# Walking a Nanobody across a Putative Pterin-4-alpha-carbinolamine Dehydratase

The target is a putative pterin-4-alpha-carbinolamine dehydratase from Pseudohongiella nitratireducens; the sequence shown may be one domain of it.

Target sequence: MSEEPAKSELLAAQSCQPCRRDSKPLNQKELPAWLEKLPDWLVTHHEGVPRLQREFPFEDFTQGVAFADQLAALADENDHHPELLISWGCVSVRWWTHSINGLHANDFIMAAKTDLLFAS

Starting nanobody: QVQLQESGGGLVQPGGSLRLSCAASGSIRRVYPMGWYRQAPGKQREQVATINRVGITRYADSVKGRFTISRDNAKNTVYLQMNSLKPEDTAVYYCNARAITLSGELENSWGQGTQVTVSS

In silico complex, binder last:
Amino acid sequence: MSEEPAKSELLAAQSCQPCRRDSKPLNQKELPAWLEKLPDWLVTHHEGVPRLQREFPFEDFTQGVAFADQLAALADENDHHPELLISWGCVSVRWWTHSINGLHANDFIMAAKTDLLFAS
Amino acid sequence: QVQLQESGGGLVQPGGSLRLSCAASGSIRRVYPMGWYRQAPGKQREQVATINRVGITRYADSVKGRFTISRDNAKNTVYLQMNSLKPEDTAVYYCNARAITLSGELENSWGQGTQVTVSS
């Protein structure tokens, strides 16, 4: 057991900030520093839009639904919402910021909060 | 600040059962993983069982099949049902929780411990 919190846990404690319509997405130069804090997350692209994605494994479908339900409550609390794909034994979570068609610091903060739900 | 209060320890004969409880209270926004650890005299503290926010459990090999961890998120409480107790289960049992406080701080909190003694 680590005596110091992981970088992802410190990030998870942060509050999301308002995202203005004219905010710039994080660029390719900025992403590595953020991704270093989230070693289990990957950047994927869909129709040119970058998304922060992780697959969470579960023993059955109901367990995955319970995870998704907890994540929904967390998303509502922070007013920032993911895309979820629930399959038997797996929940795929994607974070991105729709209003800027890209990635924002809030997406990384929410990804870290997502990890904390799953952490042991 | 987050406080953990254990209860349910005691003296029991081999083969007997005990149920431990641990409630988290204080300035809590959300409690994430909770767990039970134990320390016998002259030994290091060891993980017994953990349960994350969504209900996924982990157990030490020495207790699998005999101990069951569960939680009630509405009450911020974790339980340990201990069946088929053996003398080697004798230890002080500590509750642990990681939580985010109302002020946004990440706390790793420990209870004071409850004694479990298994003897003939």
């Amino acid at each position: 057991m680590s005596e110091e919190p992981a970088k992802s846990e410190l990030l998870a404690a942060q509050s999301c900030q308002p995202c203005r319509r004219d905010s710039k997405p994080l660029n390719q130069k900025e992403l590595p520093a953020w991704l270093e804090k989230l070693p289990d997350w990957l950047v994927t692209h869909h129709e040119g839009v970058p998304r922060l994605q992780r697959e969470f494994p579960f023993e059955d479908f109901t367990q995955g639904v319970a995870f998704a339900d907890q994540l929904a409550a967390l998303a509502d609390e922070n007013d920032h919402h993911p895309e979820l794909l629930i399959s038997w034994g797996c929940v795929s979570v994607r974070w991105w910021t729709h209003s800027i068609n890209g990635l924002h610091a809030n997406d990384f903060i929410m990804a870290a909060k997502t990890d904390l739900l799953f952490a042991s | 600040q987050v406080q953990l209060q254990e209860s349910g320890g005691g003296l029991v004969q081999p083969g007997g059962s005990l149920r431990l409880s641990c409630a988290a209270s204080g300035s809590i926004r959300r409690v994430y993983p909770m767990g039970w650890y134990r320390q016998a005299p002259g030994k290091q503290r060891e993980q017994v069982a953990t349960i994350n926010r969504v209900g996924i459990t982990r157990y030490a090999d020495s207790v699998k099949g005999r101990f069951t961890i569960s939680r009630d998120n509405a009450k911020n409480t974790v339980y340990l049902q201990m069946n088929s107790l053996k003398p080697e289960d004798t230890a002080v049992y500590y509750c642990n929780a990681r939580a985010i406080t109302l002020s946004g701080e990440l706390e790793n909190s420990w209870g004071q411990g409850t004694q479990v003694t298994v003897s003939s």

Every structure and every binding outcome below is computed, not measured, and any of them could be mistaken.

## 1. Y32R

Each variant is compared with the parent sequence, meaning the best design so far; here that is the starting nanobody. Residues are numbered sequentially along each chain. The first substitution, Y32R, falls in CDR1 of the binder. In the parent sequence, Tyr32 lies against two leucines of the target, Leu116 and Leu117.

The variant is predicted to impair binding severely, so the parent sequence stays as it was. The model does not settle on a reliable placement for Arg32, so its new contacts cannot be read. A likely reason is polarity: arginine brings a positive charge to a spot where an aromatic ring had rested on nonpolar side chains.

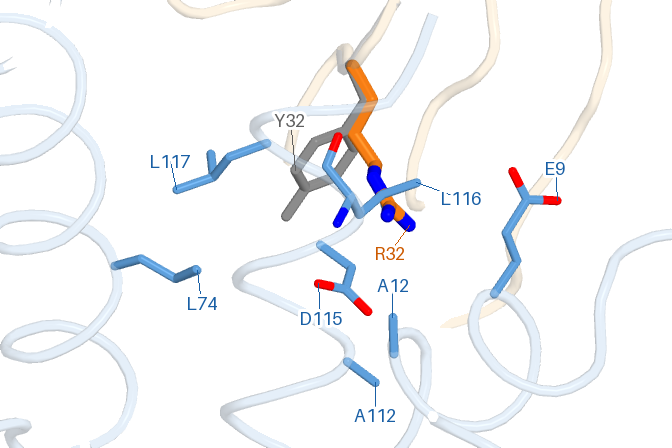
Y32R laid onto the parent's pose, with the old side chain in gray, the new one in orange and target residues, including Leu116 and Leu117, in blue. These views use one predicted model apiece and draw its polar contacts as dashes; a bond that most other predictions lack is treated as absent in the text.

## 2. V54P

This substitution moves to CDR2. Val54 of the binder touches the target's Phe67 and Gln70, one aromatic and one polar neighbor.

V54P is predicted to improve binding, and it becomes the new parent sequence. Pro54 keeps both contacts and adds the target's Leu117. Nearby in the binder, Thr50 now meets target Ser120 and Arg53 packs against Gln70, while Ile56 lets go of Phe118. The extra nonpolar contact with Leu117 probably helps, since proline, like valine, is uncharged and nonpolar.

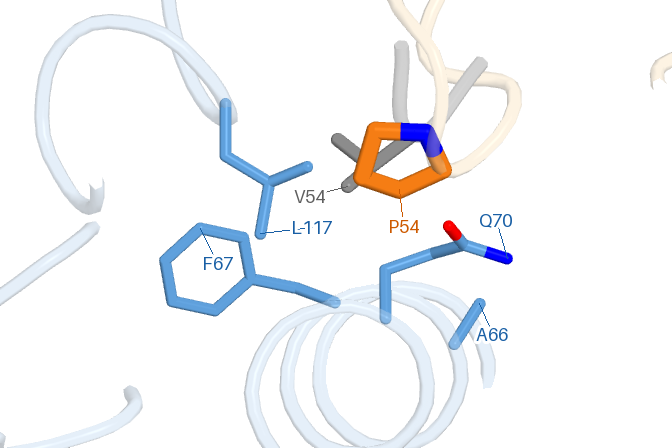
V54P beside the target's Ala66, Phe67, Gln70 and Leu117.

## 3. R53L and R98K

Two substitutions arrive together. In CDR2, Arg53 of the binder hydrogen-bonds to the target's Gln70 and also packs on Gln70 and Leu117. In CDR3, Arg98 forms a salt bridge with target Glu9 and a hydrogen bond to the backbone of target Ser120.

The pair is predicted to improve binding and is carried forward. Leu53 still packs on Gln70 and Leu117, without the hydrogen bond. Lys98 keeps the salt bridge with Glu9 but not the bond to Ser120. Three other binder contacts also disappear: Pro33 with Ala119, Asn52 packing on Phe118, and Arg58 packing on Ser120. The contact list therefore shrinks while the prediction gets better. Leucine may simply suit Leu117 better than a charged side chain does, but this variant cannot divide the credit between its two changes.

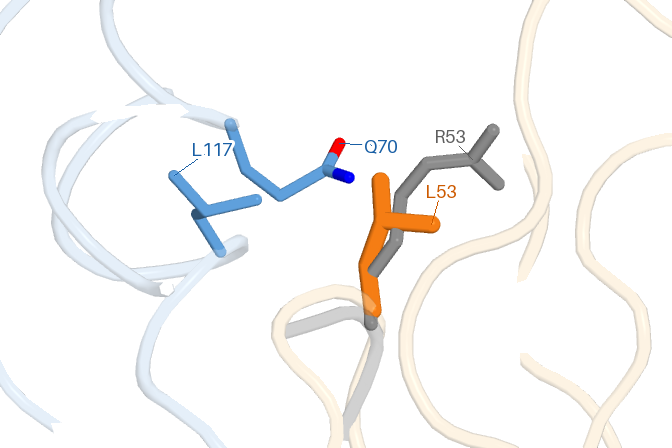
R53L beside the target's Gln70 and Leu117.

## 4. Y32V and I56V

Both substitutions put valine in place of a larger side chain. The binder's Tyr32, in CDR1, packs on target Leu116 and Leu117; its Ile56, in CDR2, packs on target Phe58 and Gln63.

Together they are predicted to impair binding by a wide margin, and the parent sequence is kept. Neither valine has a dependable modelled position, so there are no new contacts to interpret. Valine is nonpolar but smaller than either residue it replaces, so lost contact area is a reasonable suspicion. Which position matters more remains open.

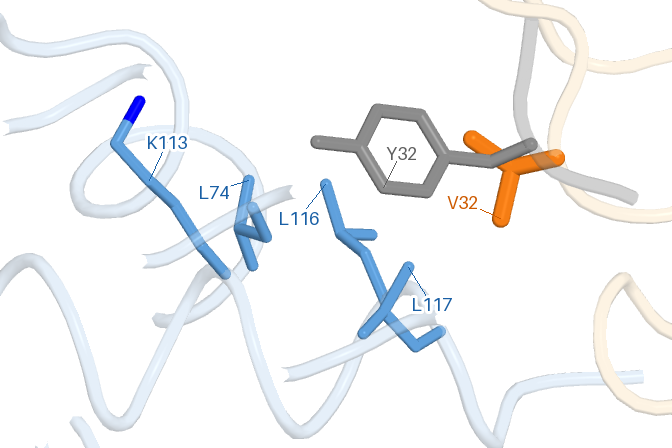
Y32V near the target's Leu74, Lys113, Leu116 and Leu117.

## 5. N52R

Asn52 sits in CDR2, where its side chain hydrogen-bonds to the backbone of the target's Phe118. The substitution replaces this small, neutral, polar residue with a long, positively charged one.

N52R is predicted to impair binding strongly and is not carried forward. No trustworthy pose emerges for Arg52, so whether any hydrogen bond survives is unknown. Arginine's added size and charge may both be unwelcome in a place that asparagine fills.

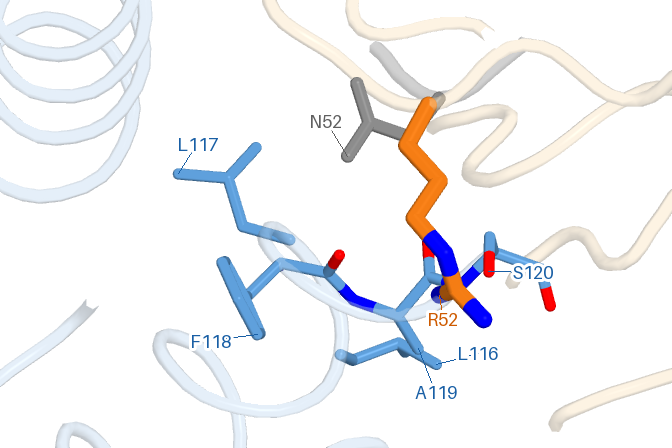
N52R laid onto the parent's pose, with target residues Leu116 through Ser120.

## 6. R30K and L53F

Here one substitution preserves charge and the other preserves nonpolar character. Arg30, in the binder's CDR1, packs on target Leu74 and forms a salt bridge with target Glu77. Leu53, in CDR2, packs on target Gln70 and Leu117.

The combination is predicted to impair binding, though not as drastically as the variants at positions 32 and 52, and the parent sequence holds. Phe53 retains both of leucine's contacts. Lys30, by contrast, makes only marginal contact with Leu74 and Glu77, and the salt bridge is gone. That weakened contact is the more visible change, and it may account for the loss, but the two substitutions were not tested apart here.

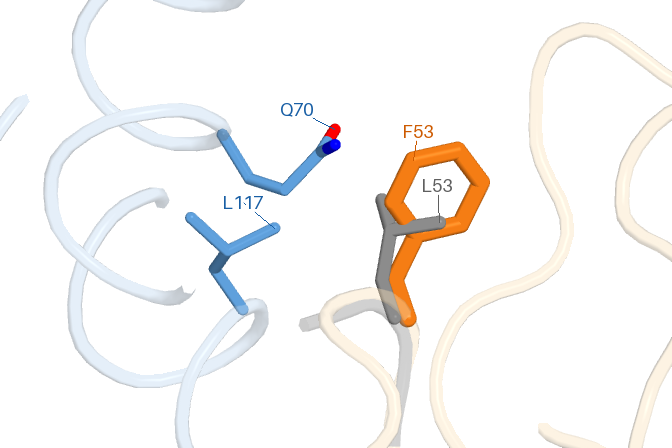
L53F beside the target's Gln70 and Leu117.

## 7. R30Y

The same CDR1 position is now changed alone. The parent's Arg30 offers a positive charge to target Glu77 and packs on target Leu74; tyrosine offers a neutral aromatic ring with a polar tip.

R30Y is predicted to impair binding to a clear but not extreme degree, and it is set aside. Tyr30 packs on both Leu74 and Glu77 and even hydrogen-bonds to Glu77. Elsewhere in the binder, Pro33 gains target Ala119 and Leu53 loses target Gln70. What tyrosine cannot supply is the positive charge, so the missing salt bridge is the likeliest cost.

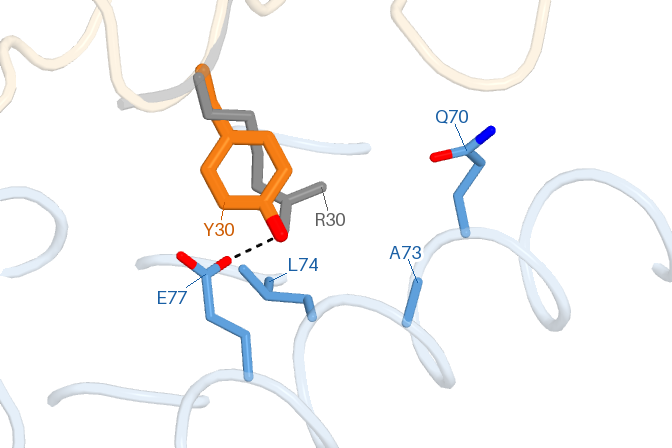
R30Y beside the target's Gln70, Ala73, Leu74 and Glu77.

## 8. L53K

This substitution isolates position 53 in CDR2. The binder's Leu53 packs on target Gln70 and Leu117, and lysine would place a positive charge there.

The variant is predicted to impair binding greatly, leaving the parent sequence in place. Yet Lys53 touches the same two residues, Gln70 and Leu117, so a list of neighbors alone does not explain the fall. The character of the side chain may: neither neighbor carries a negative charge to pair with lysine, and Leu117 is nonpolar.

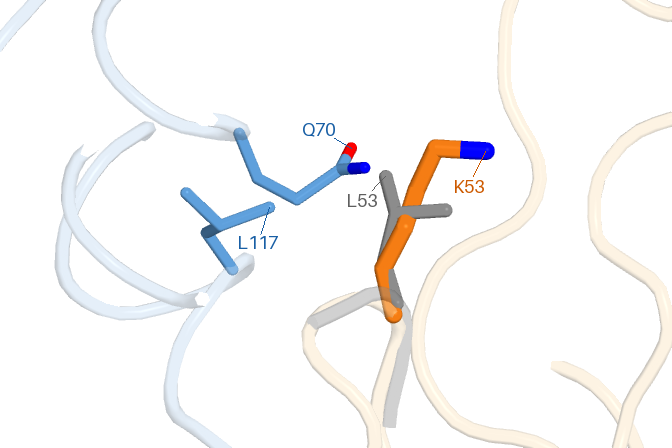
L53K beside the target's Gln70 and Leu117.

## 9. P33G and P54A

Two prolines are replaced by smaller residues. Pro33, in CDR1, packs on the target's Ser120; Pro54, in CDR2, packs on the target's Phe67, Gln70 and Leu117.

Binding is predicted to be heavily impaired, and the parent sequence remains. Gly33 only grazes Ser120, and Ala54 keeps Gln70 alone. The binder also loses contacts from Thr50 to Ser120, Leu53 to Leu117, and Ile100 to Leu116. There are gains: Asn52 packs on Ser120 and hydrogen-bonds to the backbone of Leu117, and Arg58 hydrogen-bonds to the backbone of Phe118. These do not appear to compensate for the nonpolar surface given up, though the share owed to each proline is unclear.

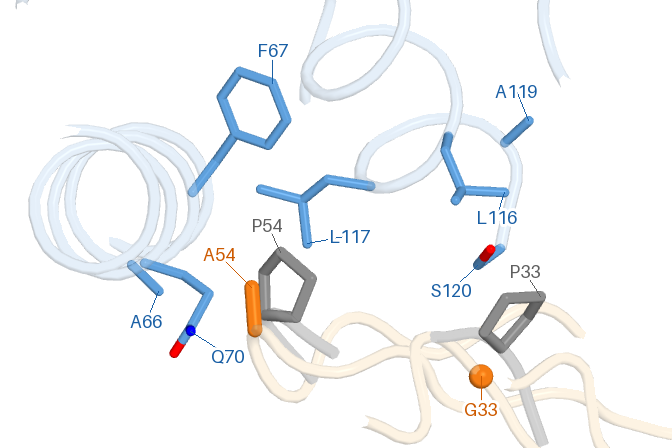
P33G and P54A near target residues including Phe67, Gln70, Leu117 and Ser120.

## 10. P33S

Now position 33 changes by itself. The binder's Pro33 packs on target Ser120, and the substitution brings in a small polar residue.

P33S is predicted to impair binding severely; the parent sequence is unchanged. Ser33 has only faint contact with Ser120. Around it the binder rearranges: Asn52 gains a hydrogen bond to the backbone of target Ala119, Ile56 gains Phe118, and Leu106 gains Leu10, while Arg30 stops packing on Leu74, Thr50 leaves Ser120, and Ile56 leaves Gln63. Serine is smaller and more polar than proline, which may be why the local packing weakens.

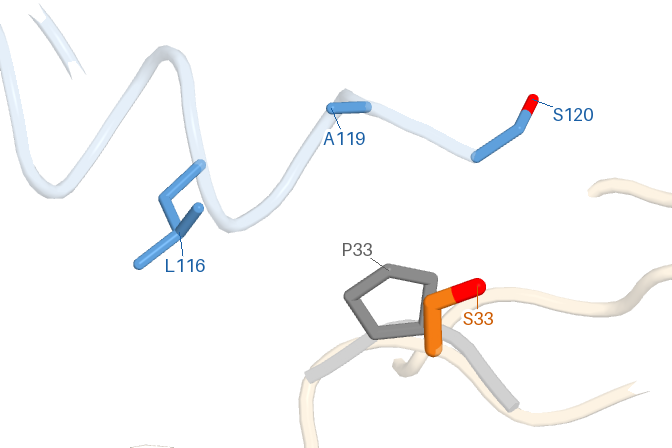
P33S beside the target's Leu116, Ala119 and Ser120.

## 11. T50I and I56F

Both substitutions lie in CDR2 and add nonpolar bulk. Thr50 of the binder packs on target Ser120, and Ile56 packs on target Phe58 and Gln63.

The result is predicted to impair binding strongly, so neither change is kept. Ile50 still packs on Ser120, and Phe56 holds both old contacts while adding target Phe67. Nothing in these contacts explains the outcome. The added bulk might be poorly accommodated, but that is a guess, and the two positions cannot be separated.

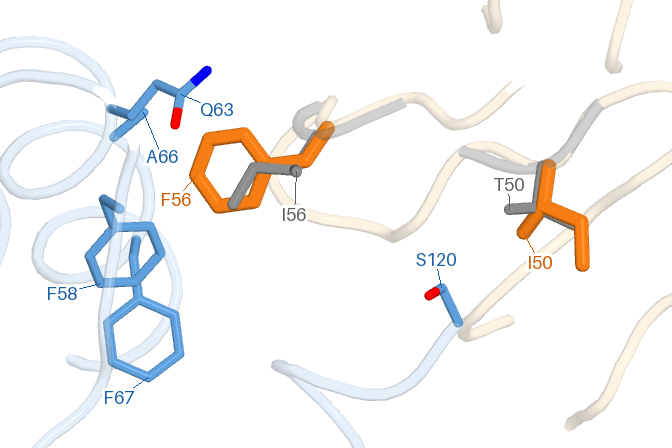
T50I and I56F near the target's Phe58, Gln63, Ala66, Phe67 and Ser120.

## 12. N52D

Position 52 returns, this time with a residue close to asparagine in size. The binder's Asn52 hydrogen-bonds through its side chain to the backbone of target Phe118; aspartate would bring a negative charge.

N52D is predicted to impair binding by a large margin, and the parent sequence stands. Asp52 has no pose firm enough to interpret. Because its size hardly differs from asparagine's, the new charge is the natural suspect.

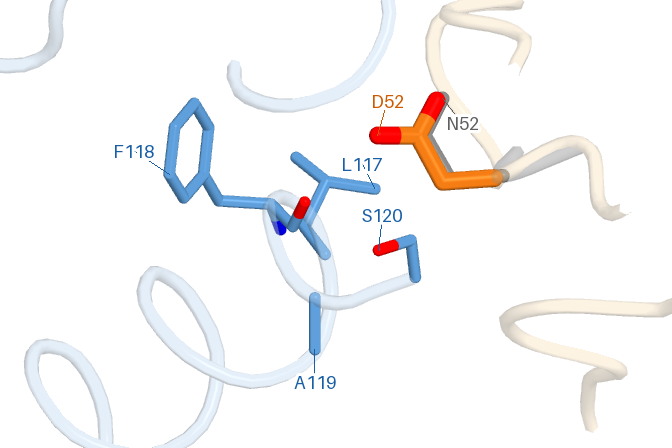
N52D laid onto the parent's pose, with the target's Leu117, Phe118, Ala119 and Ser120.

## 13. G104I

This substitution is in CDR3, where Gly104 has no side chain and comes only fleetingly near target Ala13. Isoleucine would add a sizable nonpolar group.

The variant is predicted to impair binding greatly and is dropped. Ile104 finds no lasting contact with the target, and the binder's Arg30 no longer packs on Leu74. Those small differences do not account for so large an effect. The loop may have trouble accommodating the extra bulk, but the contacts cannot confirm it.

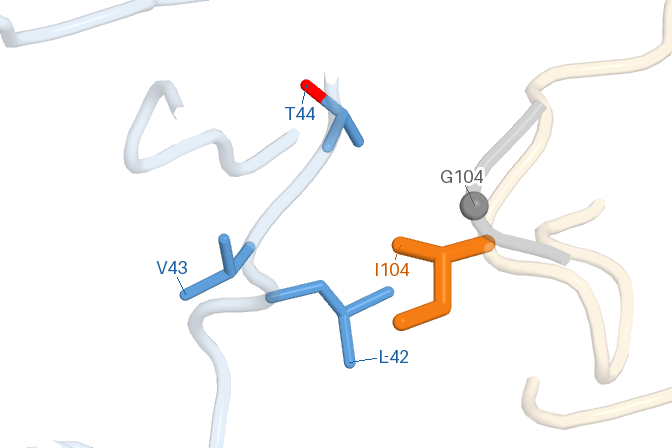
G104I with the old binder laid onto the new pose, and the target's Leu42, Val43 and Thr44.

## 14. P33D and I56Y

One substitution brings a negative charge to CDR1, the other an aromatic ring with a polar group to CDR2. In the parent sequence, Pro33 packs on target Ser120 and Ile56 packs on target Phe58 and Gln63.

The pair is predicted to impair binding severely, and the parent sequence carries on. Neither new residue is placed with enough certainty to describe its contacts. Aspartate's charge is a poor replacement for nonpolar proline, which may contribute, but the effect of tyrosine at 56 is not isolated.

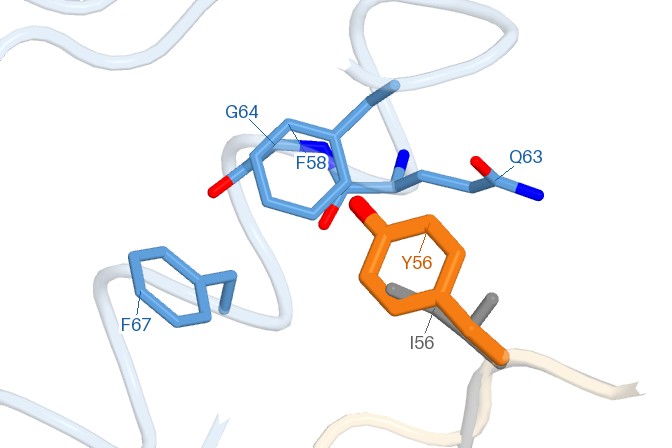
I56Y laid onto the parent's pose, with the target's Phe58, Gln63, Gly64 and Phe67.

## 15. R30Y and L106N

R30Y reappears with a CDR3 partner. Arg30 packs on target Leu74 and forms the salt bridge with target Glu77; Leu106 packs on target Glu9, and asparagine would make that position polar.

Together they are predicted to impair binding strongly, and the parent sequence is retained. The model offers no dependable position for Tyr30 or Asn106. R30Y alone had a milder predicted cost, so L106N seems to add to the damage, perhaps because asparagine is more polar than leucine.

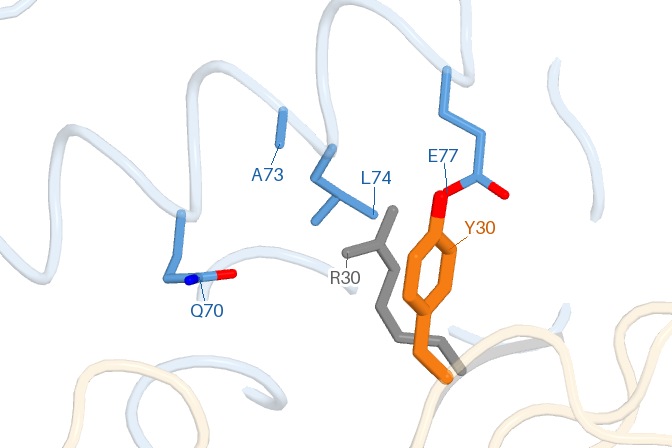
R30Y laid onto the parent's pose, with the target's Gln70, Ala73, Leu74 and Glu77.

## 16. L106F

The last substitution changes CDR3 position 106 alone, exchanging one nonpolar residue for a larger, aromatic one. The binder's Leu106 packs on target Glu9.

L106F is predicted to improve binding and is carried forward. Phe106 keeps Glu9 and also packs on target Pro5 and Leu116, while the binder's Pro33 regains Ala119. The larger ring probably helps by covering more of the target's surface.

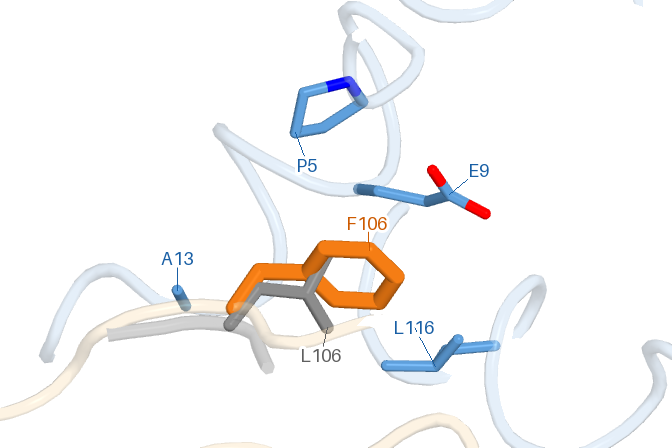
L106F beside the target's Pro5, Glu9, Ala13 and Leu116.

## The final design

The best design overall is this last variant, which combines V54P, R53L, R98K and L106F. It is predicted to bind far better than the starting nanobody.

Final nanobody: QVQLQESGGGLVQPGGSLRLSCAASGSIRRVYPMGWYRQAPGKQREQVATINLPGITRYADSVKGRFTISRDNAKNTVYLQMNSLKPEDTAVYYCNAKAITLSGEFENSWGQGTQVTVSS

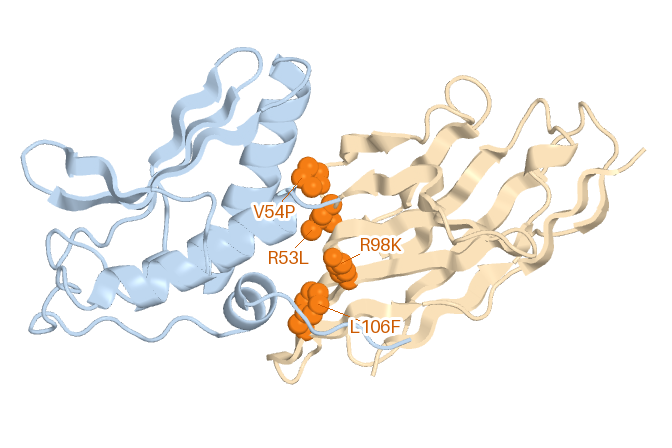
The whole final complex, with the target in pale blue, the binder in pale orange and the side chains that differ from the start as orange spheres.

## What this target wants from a binder

The predictions favor a largely nonpolar binding surface, held at its edges by positive charges facing the target's acidic residues. At binder position 30, arginine is preferred for its salt bridge with target Glu77: tyrosine alone does worse, and lysine does worse in company with L53F. At position 98, lysine keeps the salt bridge with Glu9, although its benefit over arginine was never separated from that of R53L.

Between these charges, the target's Leu116 and Leu117 call for nonpolar or aromatic partners. Tyrosine at position 32 is favored over arginine, and probably over valine, which was tried only alongside I56V. Leucine at 53 is strongly favored over lysine. Proline at 54 is favored over valine, and phenylalanine at 106 over leucine. Proline at 33, near Ala119 and Ser120, looks hard to replace: serine alone is costly, and glycine and aspartate fail to help in their combinations.

Position 52 wants a neutral, polar side chain that can hydrogen-bond to the backbone of Phe118; both charges tried there are predicted to be very harmful. Ile56, beside Phe58 and Gln63, and Thr50, beside Ser120, are best left alone for now, since their replacements were tested only in pairs. Gly104 also seems worth keeping, even though it barely meets the target.

What the predictions advise against is charge placed on the nonpolar patch or at position 52, and bulk added at Gly104. They also caution against judging by contacts alone: L53K keeps its parent's neighbors and still fares much worse, while R53L with R98K loses contacts and fares better.